Substitutions in a minibinder against a Terrabacteria DNA-packaging protein

The starting design is an 89-residue minibinder that lays two helices against a DNA-packaging protein from the Terrabacteria group. The structures and effects described here come from computational prediction, not measurement, and real binding may differ.

Target sequence: MKQATTTSKPYLNRKEIAKYFGVAESTISYWASLGMPVAVIDGRKLYGKQSITNWLKSHEMPSQRQNKKPVTMGVVKD

Starting design: PSEEDAENEELIRVIDRLLSNYSKNLGRVDSPETLRKILTMADILEAIAANMMKKNPKFREEYETLLRRARRLKREVRKRLKEVEEEDD

This is the structural model for those sequences.
Amino acid sequence: MKQATTTSKPYLNRKEIAKYFGVAESTISYWASLGMPVAVIDGRKLYGKQSITNWLKSHEMPSQRQNKKPVTMGVVKD
Amino acid sequence: PSEEDAENEELIRVIDRLLSNYSKNLGRVDSPETLRKILTMADILEAIAANMMKKNPKFREEYETLLRRARRLKREVRKRLKEVEEEDD
């Protein structure tokens, strides 16, 4: 049971969240650079499964009613 | 139904909604910047669907469907990008 990178917890470290989504750890860092939420607690980065799911959901394009390019598309960097 | 089942069900619903949203709106998108953002998101959704399919046999069919839809969307976006870039910068 040691070395088990469990993904059942709601907040995971980088290695654990990478395993949860099946991607490399560097891919998780790339997604963070795109705006994926990261919590910092005592200098450690933690990744919330629910907050990442909400981040995915936030990329939904609005209905195009005004003949303008979509403004809510993609990652928001702040 | 477990906590893991609820997590998978929500993730599937979110991916499904995003893929449907992008497919419905793709024909209105003329900006290469927006097309590249859609491609980036489709790539993320593809990676998630592929791995979750392998990890969760209970939801294999759902994730497999999402995976195929994500791959189709990526192909369509790449085609649009090629067309847009060949006409203008």
């Amino acid at each position: 049971m040691k070395q088990a990178t469990t993904t059942s917890k709601p907040y995971l470290n980088r290695k654990e969240i990478a395993k949860y989504f099946g991607v490399a750890e560097s891919t998780i860092s790339y997604w963070a650079s795109l705006g994926m939420p990261v919590a910092v607690i005592d200098g450690r980065k933690l990744y919330g499964k629910q907050s990442i799911t909400n981040w995915l959901k936030s990329h939904e394009m609005p209905s195009q009613r005004q003949n303008k390019k979509p403004v809510t598309m993609g990652v928001v960097k702040d | 139904p477990s906590e893991e089942d609820a997590e998978n069900e929500e993730l599937i619903r979110v991916i499904d909604r995003l893929l449907s949203n992008y497919s419905k709106n793709l024909g209105r998108v003329d900006s290469p910047e927006t097309l590249r953002k859609i491609l980036t998101m489709a790539d993320i959704l593809e990676a998630i669907a592929a791995n979750m399919m392998k990890k969760n046999p209970k939801f294999r069919e759902e994730y497999e469907t999402l995976l195929r839809r994500a791959r189709r969307l990526k192909r369509e976006v790449r085609k649009r990008l090629k067309e847009v870039e060949e006409e203008d910068d």

Target residues are labelled as such throughout, and all others belong to the binder. On the first helix, E7 forms a salt bridge with target K49, E10 hydrogen-bonds to target Q50, and R17 pairs with target E60. V14 and L18 lie along target T53, L56, K57 and E60, while N21, Y22, N25 and the loop residue V29 surround target M61. The second helix sets M41 against target H59, and I44, I48 and M52 across target W31, F21 and Y20. This design is the first running best.

In round 1, if E7Y/Y22F/R28D were made, binding would probably be about unchanged. Y7 exchanges the salt bridge for contact with target Y20 and hydrogen bonds to target K49 and T53, while E4 takes over the charge pairing, which may compensate. F22 loses a hydrogen bond to the backbone of target H59 but rests against that residue, and D28 lets go of target Q64. The starting design is retained.

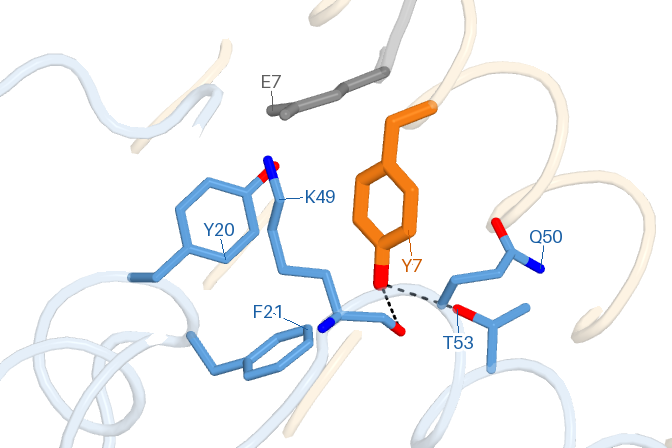
E7Y near target Y20, K49 and T53, with the old side chain in gray, the new one in orange and target residues in blue. The close-ups each come from a single predicted structure, whose polar contacts are dashed; the discussion ignores those that don't recur across predictions.

In round 2, M41K/I44S/M52Q, when placed in the running best, shifts predicted binding very unfavorably. The original side chains cover target H59, W31, Y20 and F21, and the variant has no reliably modelled placement. Putting polar groups against these rings plausibly removes much of the hydrophobic burial.

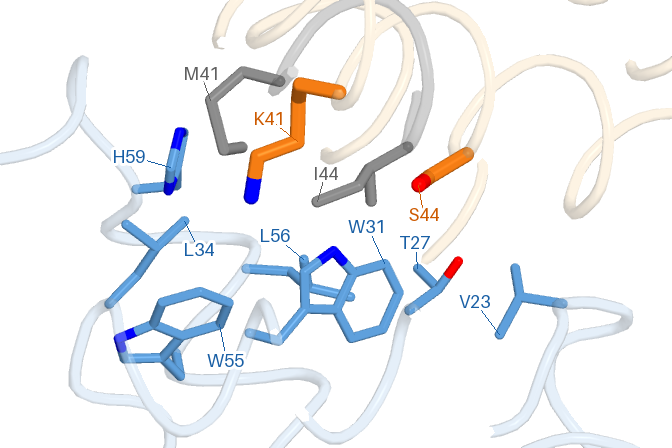
I44S and M41K near target W31, W55 and H59.

In round 3, given E7I/E10D/M52Y, the variant is expected to fall far short of the running best. I7 cannot form the salt bridge, and the shorter D10 loses the hydrogen bond to target Q50. Y52 bonds to the backbone of target Y20 but leaves target F21. V14 and I48 lose contacts too, so the cost may be spread over both helices.

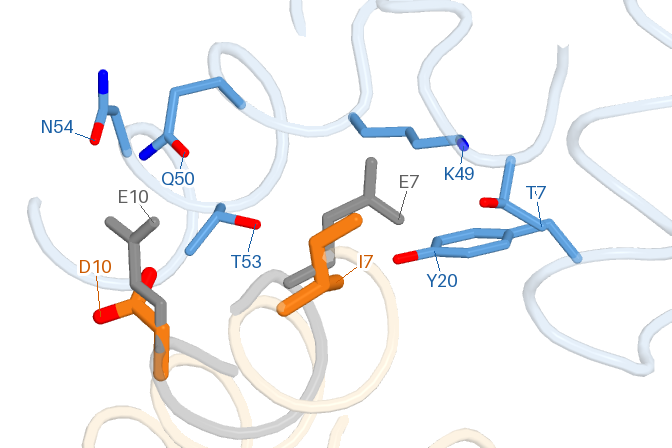
E7I and E10D near target K49, Q50 and T53.

In round 4, relative to the running best, E7R/L18Q/N25Q greatly weakens the predicted association, and no dependable complex emerges. R7 would bring a positive charge toward target K49, Q18 would put an amide where leucine meets target L56, and Q25 lengthens a side chain beside target M61. Their separate effects are unresolved.

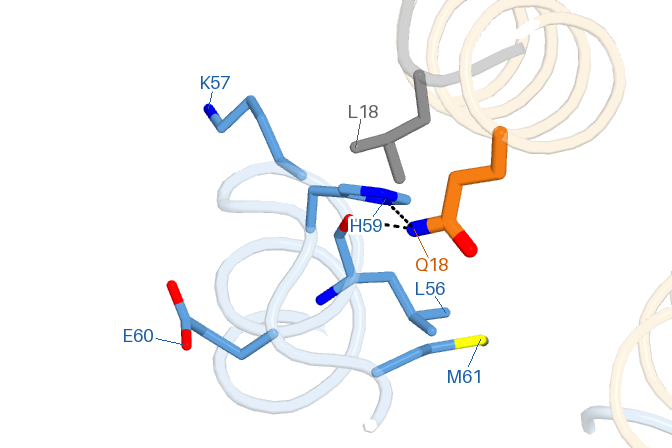
L18Q near target L56, H59 and E60.

In round 5, T40A/M41I/A47T, applied to this binder, yields a tighter predicted binder. A40 remains at the edge of target L34, I41 keeps the contact with target H59, and T47 reaches target W31, which alanine did not. I44 gains target W55, and L45 replaces L18 and I48 against target L56. Fuller coverage of the tryptophans may explain the gain, although no substitution is isolated. All three are carried forward.

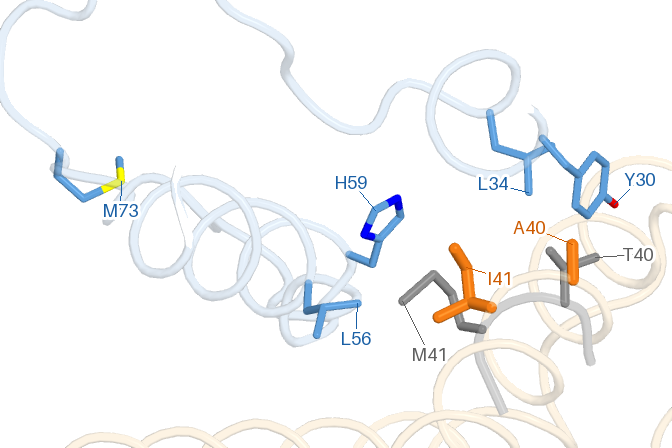
M41I and T40A near target Y30, L34 and H59.

In round 6, if L18F/R28M/N51E were made, binding would probably be severely compromised. F18 keeps target H59 but loses target E60, M28 makes no lasting contact, and E51 gives up the hydrogen bond to the backbone of target G22. The binder moves, taking N21 and Y22 off target M61. A ring may be too bulky at position 18, and glutamate lacks the hydrogen-bond donor of asparagine.

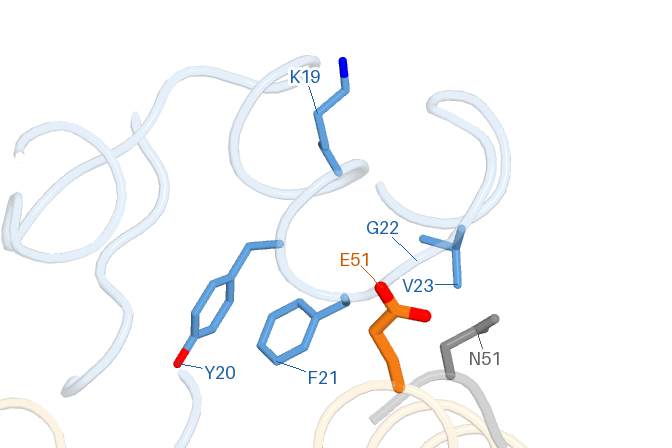
N51E near target F21, G22 and V23.

In round 7, V14I/K37L/K55E, when placed in the running best, shifts expected binding sharply for the worse. V14 fits among target T53, L56 and K57, K37 only grazes target H59, and K55 bonds to the backbone of target Y20. The variant cannot be placed with confidence, so crowding at position 14 and loss of the lysine's bond remain conjectures.

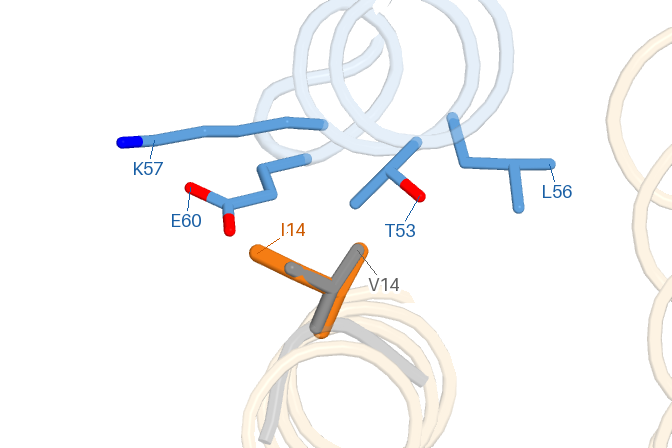
V14I near target T53, L56 and K57.

In round 8, given E7D/E10D/N25D, the variant is expected to bind less well than the running best. D7 preserves the salt bridge, but D10 loses target Q50 and D25 draws back from target M61. R17 also comes close to the like charge of target K57. These small losses may add up.

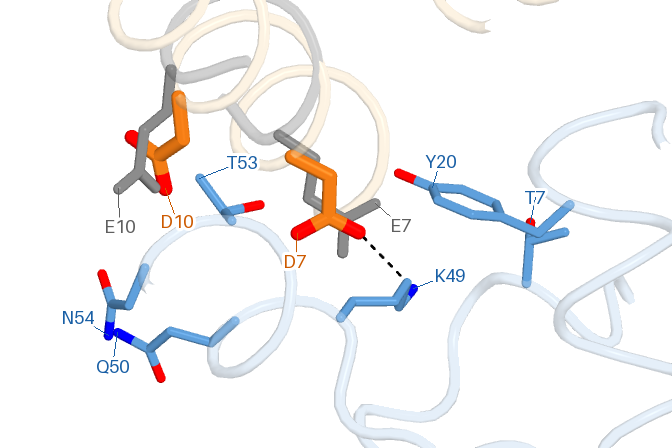
E7D and E10D near target K49, Q50 and T53.

In round 9, relative to the running best, Y22F/P32I/M52F strengthens the predicted association. F22 stays against target H59 and M61 without the tyrosine's hydrogen bond, and position 32 has no stable target contact before or after. F52 meets target Y20 and F21 as methionine did, perhaps with a better fit between rings. I41 gains target W55, while V14 loses target L56 and I48 loses target W31. Y22F was also part of the neutral round 1, and credit cannot be assigned singly. This variant becomes the running best.

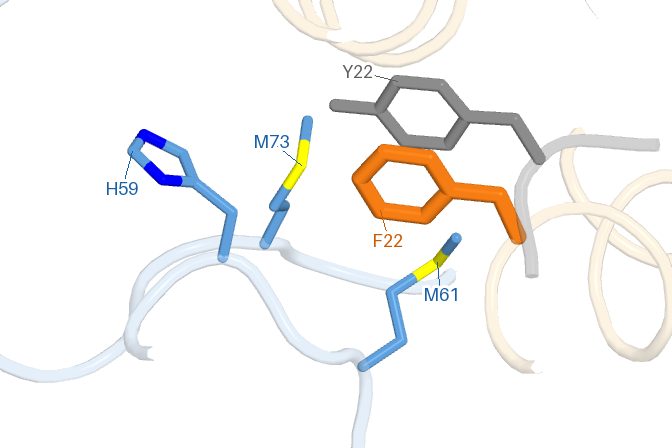
Y22F near target H59 and M61.

In round 10, R17K/I38Y/N51F, applied to this binder, yields a much looser predicted binder. K17 conserves the salt bridge with target E60, and Y38 loses a marginal contact with target M61. F51 touches target F21 and G22 but cannot bond to their backbone. As in round 6, replacing N51 coincides with a displaced binder and loss of the bond from N21 to target M61, suggesting that the asparagine helps set the alignment.

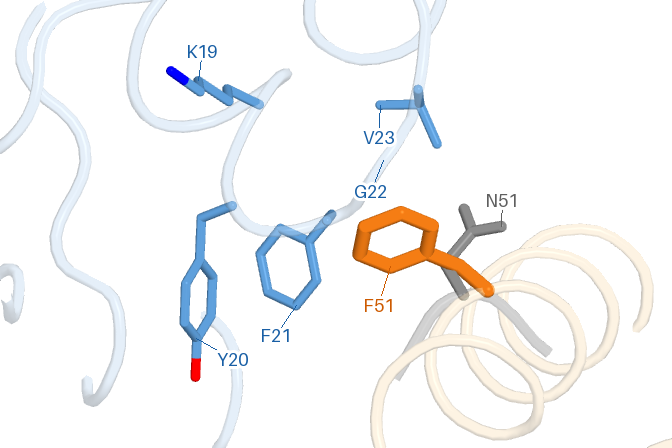
N51F near target Y20, F21 and G22.

In round 11, if E10D/R28M/I44M were made, binding would probably be essentially untouched. D10 and M28 lose hydrogen bonds to target Q50 and P62, respectively, while M44 keeps target W31 and W55 and extends to target L56. Either those bonds matter little or the added nonpolar contact offsets them. The running best is unchanged.

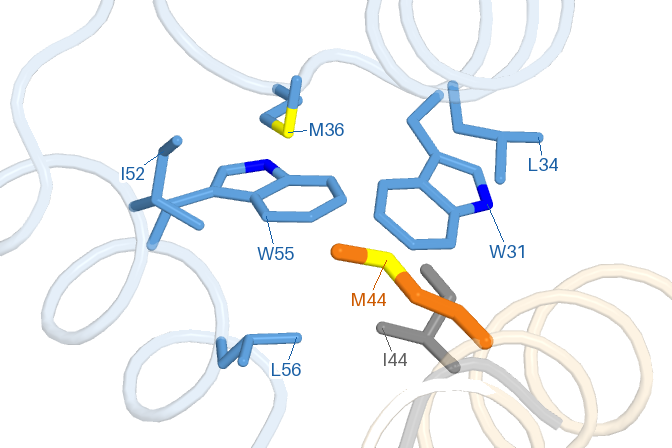
I44M near target W31, W55 and L56.

In round 12, E7V/A40E/F52Y, when placed in the running best, shifts predicted binding strongly downward. V7 forfeits the salt bridge and a hydrogen bond to target Y20, and E40 sets a charge against the nonpolar target L34. Y52 adds a bond to target Y20 and contact with target K49, but N51 loses its bond to target G22. The result echoes round 3, which also combined an aliphatic residue at position 7 with tyrosine at 52.

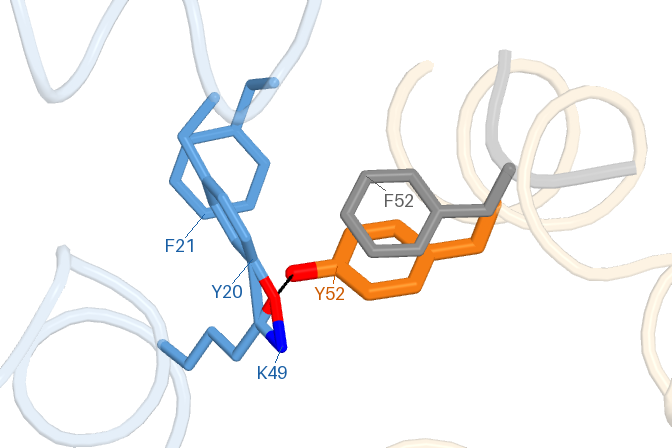
F52Y near target Y20, F21 and K49.

In round 13, given E10D/R17M/L18A, the variant is expected to fall well below the running best. M17 trades the salt bridge with target E60 for contact with target K57, and A18 retains only a trace of the leucine's contact with target L56, H59 and E60. The binder slips, and N21 and F22 leave target M61. Because E10D was tolerated in round 11, the other two substitutions are the likelier causes.

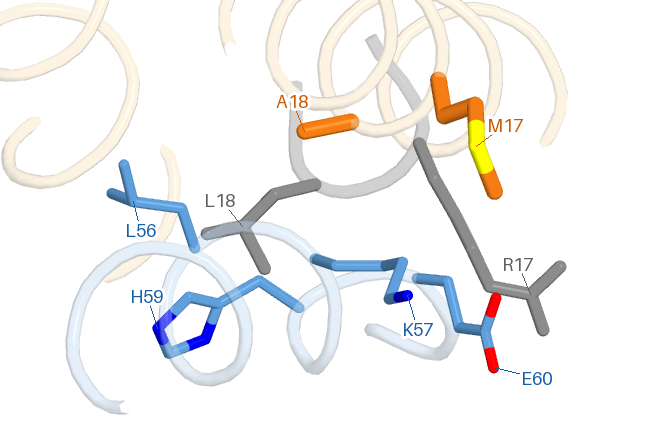
L18A and R17M near target L56, K57, H59 and E60.

In round 14, relative to the running best, I38M/T47S/K55Y weakens the modelled association. M38 makes fuller contact with target M61, but S47, lacking a methyl group, largely releases target W31. Y55 loses the backbone bond to target Y20 and only brushes target Q3. The binder shifts, and the losses apparently outweigh the new contact.

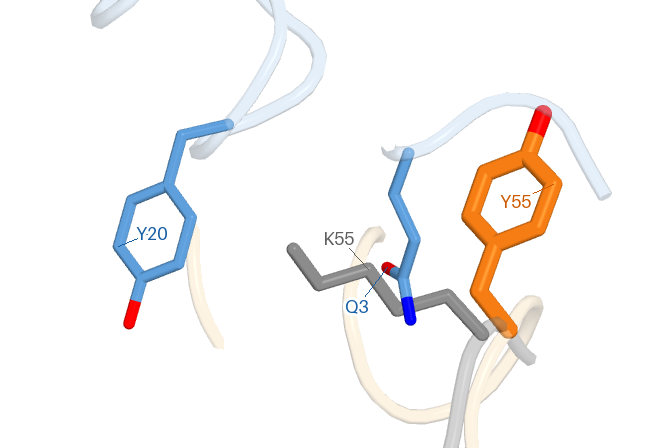
K55Y near target Q3 and Y20.

In round 15, E7Y/T47H/F52M, applied to this binder, yields a looser predicted binder. Y7 makes the same contacts as in the neutral round 1. H47 meets target V23 instead of target W31, and M52 keeps target Y20 but loses target F21. Reduced coverage of these aromatic residues is the more plausible cost.

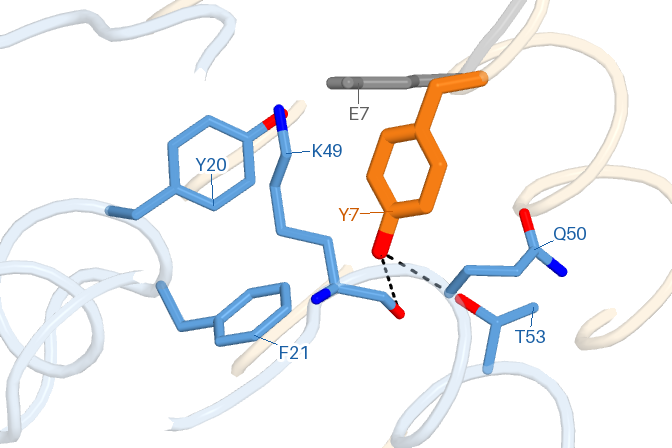
E7Y near target Y20, K49 and T53.

In round 16, if E7Y/E10L/I38Y were made, binding would probably be compromised. Y7 again replaces the salt bridge with contacts to target Y20, K49 and T53. L10 rests on target T53 but cannot bond to target Q50, and Y38, like isoleucine, scarcely reaches target M61. F22 loses target M61, and I48 displaces T47 at target W31. These contacts do not single out a cause.

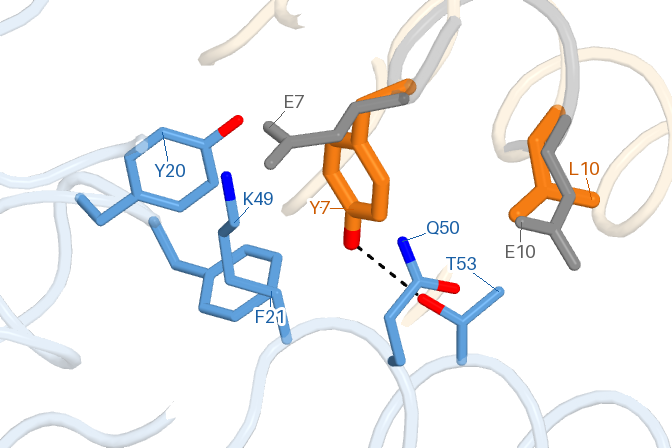
E7Y and E10L near target K49, Q50 and T53.

In round 17, R28S/I44A/F52M, when placed in the running best, shifts predicted binding very unfavorably. S28 loses the bond to target P62, a loss tolerated in round 11, and M52 still touches target Y20 and F21. A44 keeps target W31 but cannot reach target W55, and the binder moves. Together with rounds 2 and 11, this suggests that position 44 needs a large nonpolar side chain.

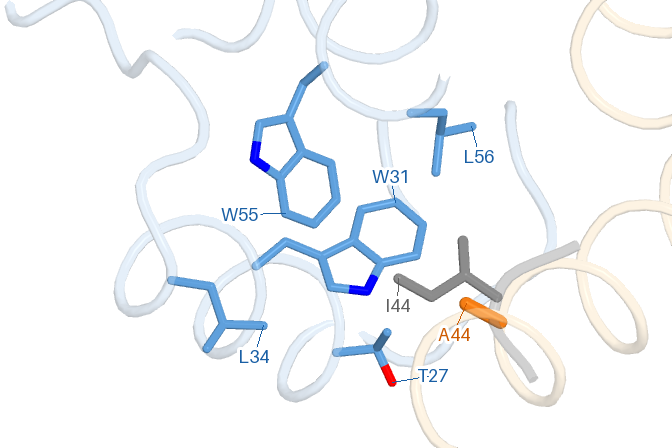
I44A near target W31, W55 and L56.

In round 18, given F22W/A40P/I41F, the variant is expected to fall short of the running best. W22 keeps target H59 and M61 and adds a backbone bond to target H59, while F41 keeps target W55 and H59. P40 loosens the contact with target L34. With so little contact lost, the explanation may instead be helix strain from proline or crowding by the larger rings.

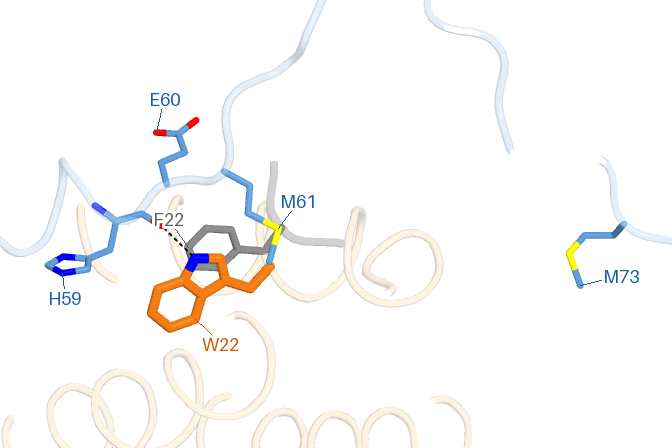
F22W near target H59, E60 and M61.

The best design overall is that of round 9, which carries Y22F/P32I/T40A/M41I/A47T/M52F. It is predicted to bind better than the starting design, and its interface is modelled with confidence.

Final design: PSEEDAENEELIRVIDRLLSNFSKNLGRVDSIETLRKILAIADILETIAANFMKKNPKFREEYETLLRRARRLKREVRKRLKEVEEEDD

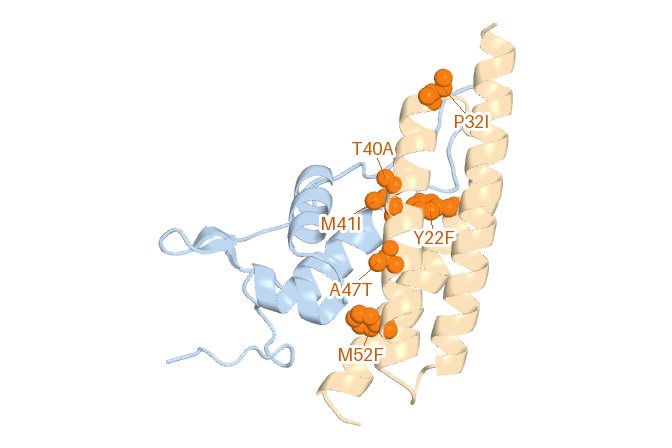
The whole final complex, with the target in pale blue, the binder in pale orange and side chains that differ from the start as orange spheres.

The predictions favor nonpolar coverage of the target's aromatic surface, though every preference is inferred from grouped substitutions. On the second helix, this means isoleucine at 41 against target W55 and H59, isoleucine or methionine at 44 across target W31 and W55, threonine at 47 beside target W31, and phenylalanine at 52 against target Y20 and F21. Alanine suits position 40, and L45 and I48 complete the surface. On the first helix, the favored arrangement keeps V14, a leucine at 18, and phenylalanine or tyrosine at 22 beside target H59 and M61.

The predictions also favor retaining the surrounding polar contacts: a positive residue at 17 for target E60, N21 for the backbone of target M61, and N51 and K55 for the backbone from target Y20 to G22. Position 7 appears to accept glutamate or tyrosine, and position 28 is permissive. They disfavor combinations containing small or polar residues at 18 or 44, a large ring at 18, tyrosine at 52, an aliphatic or positive residue at 7, glutamate or proline at 40, or a replacement for N51.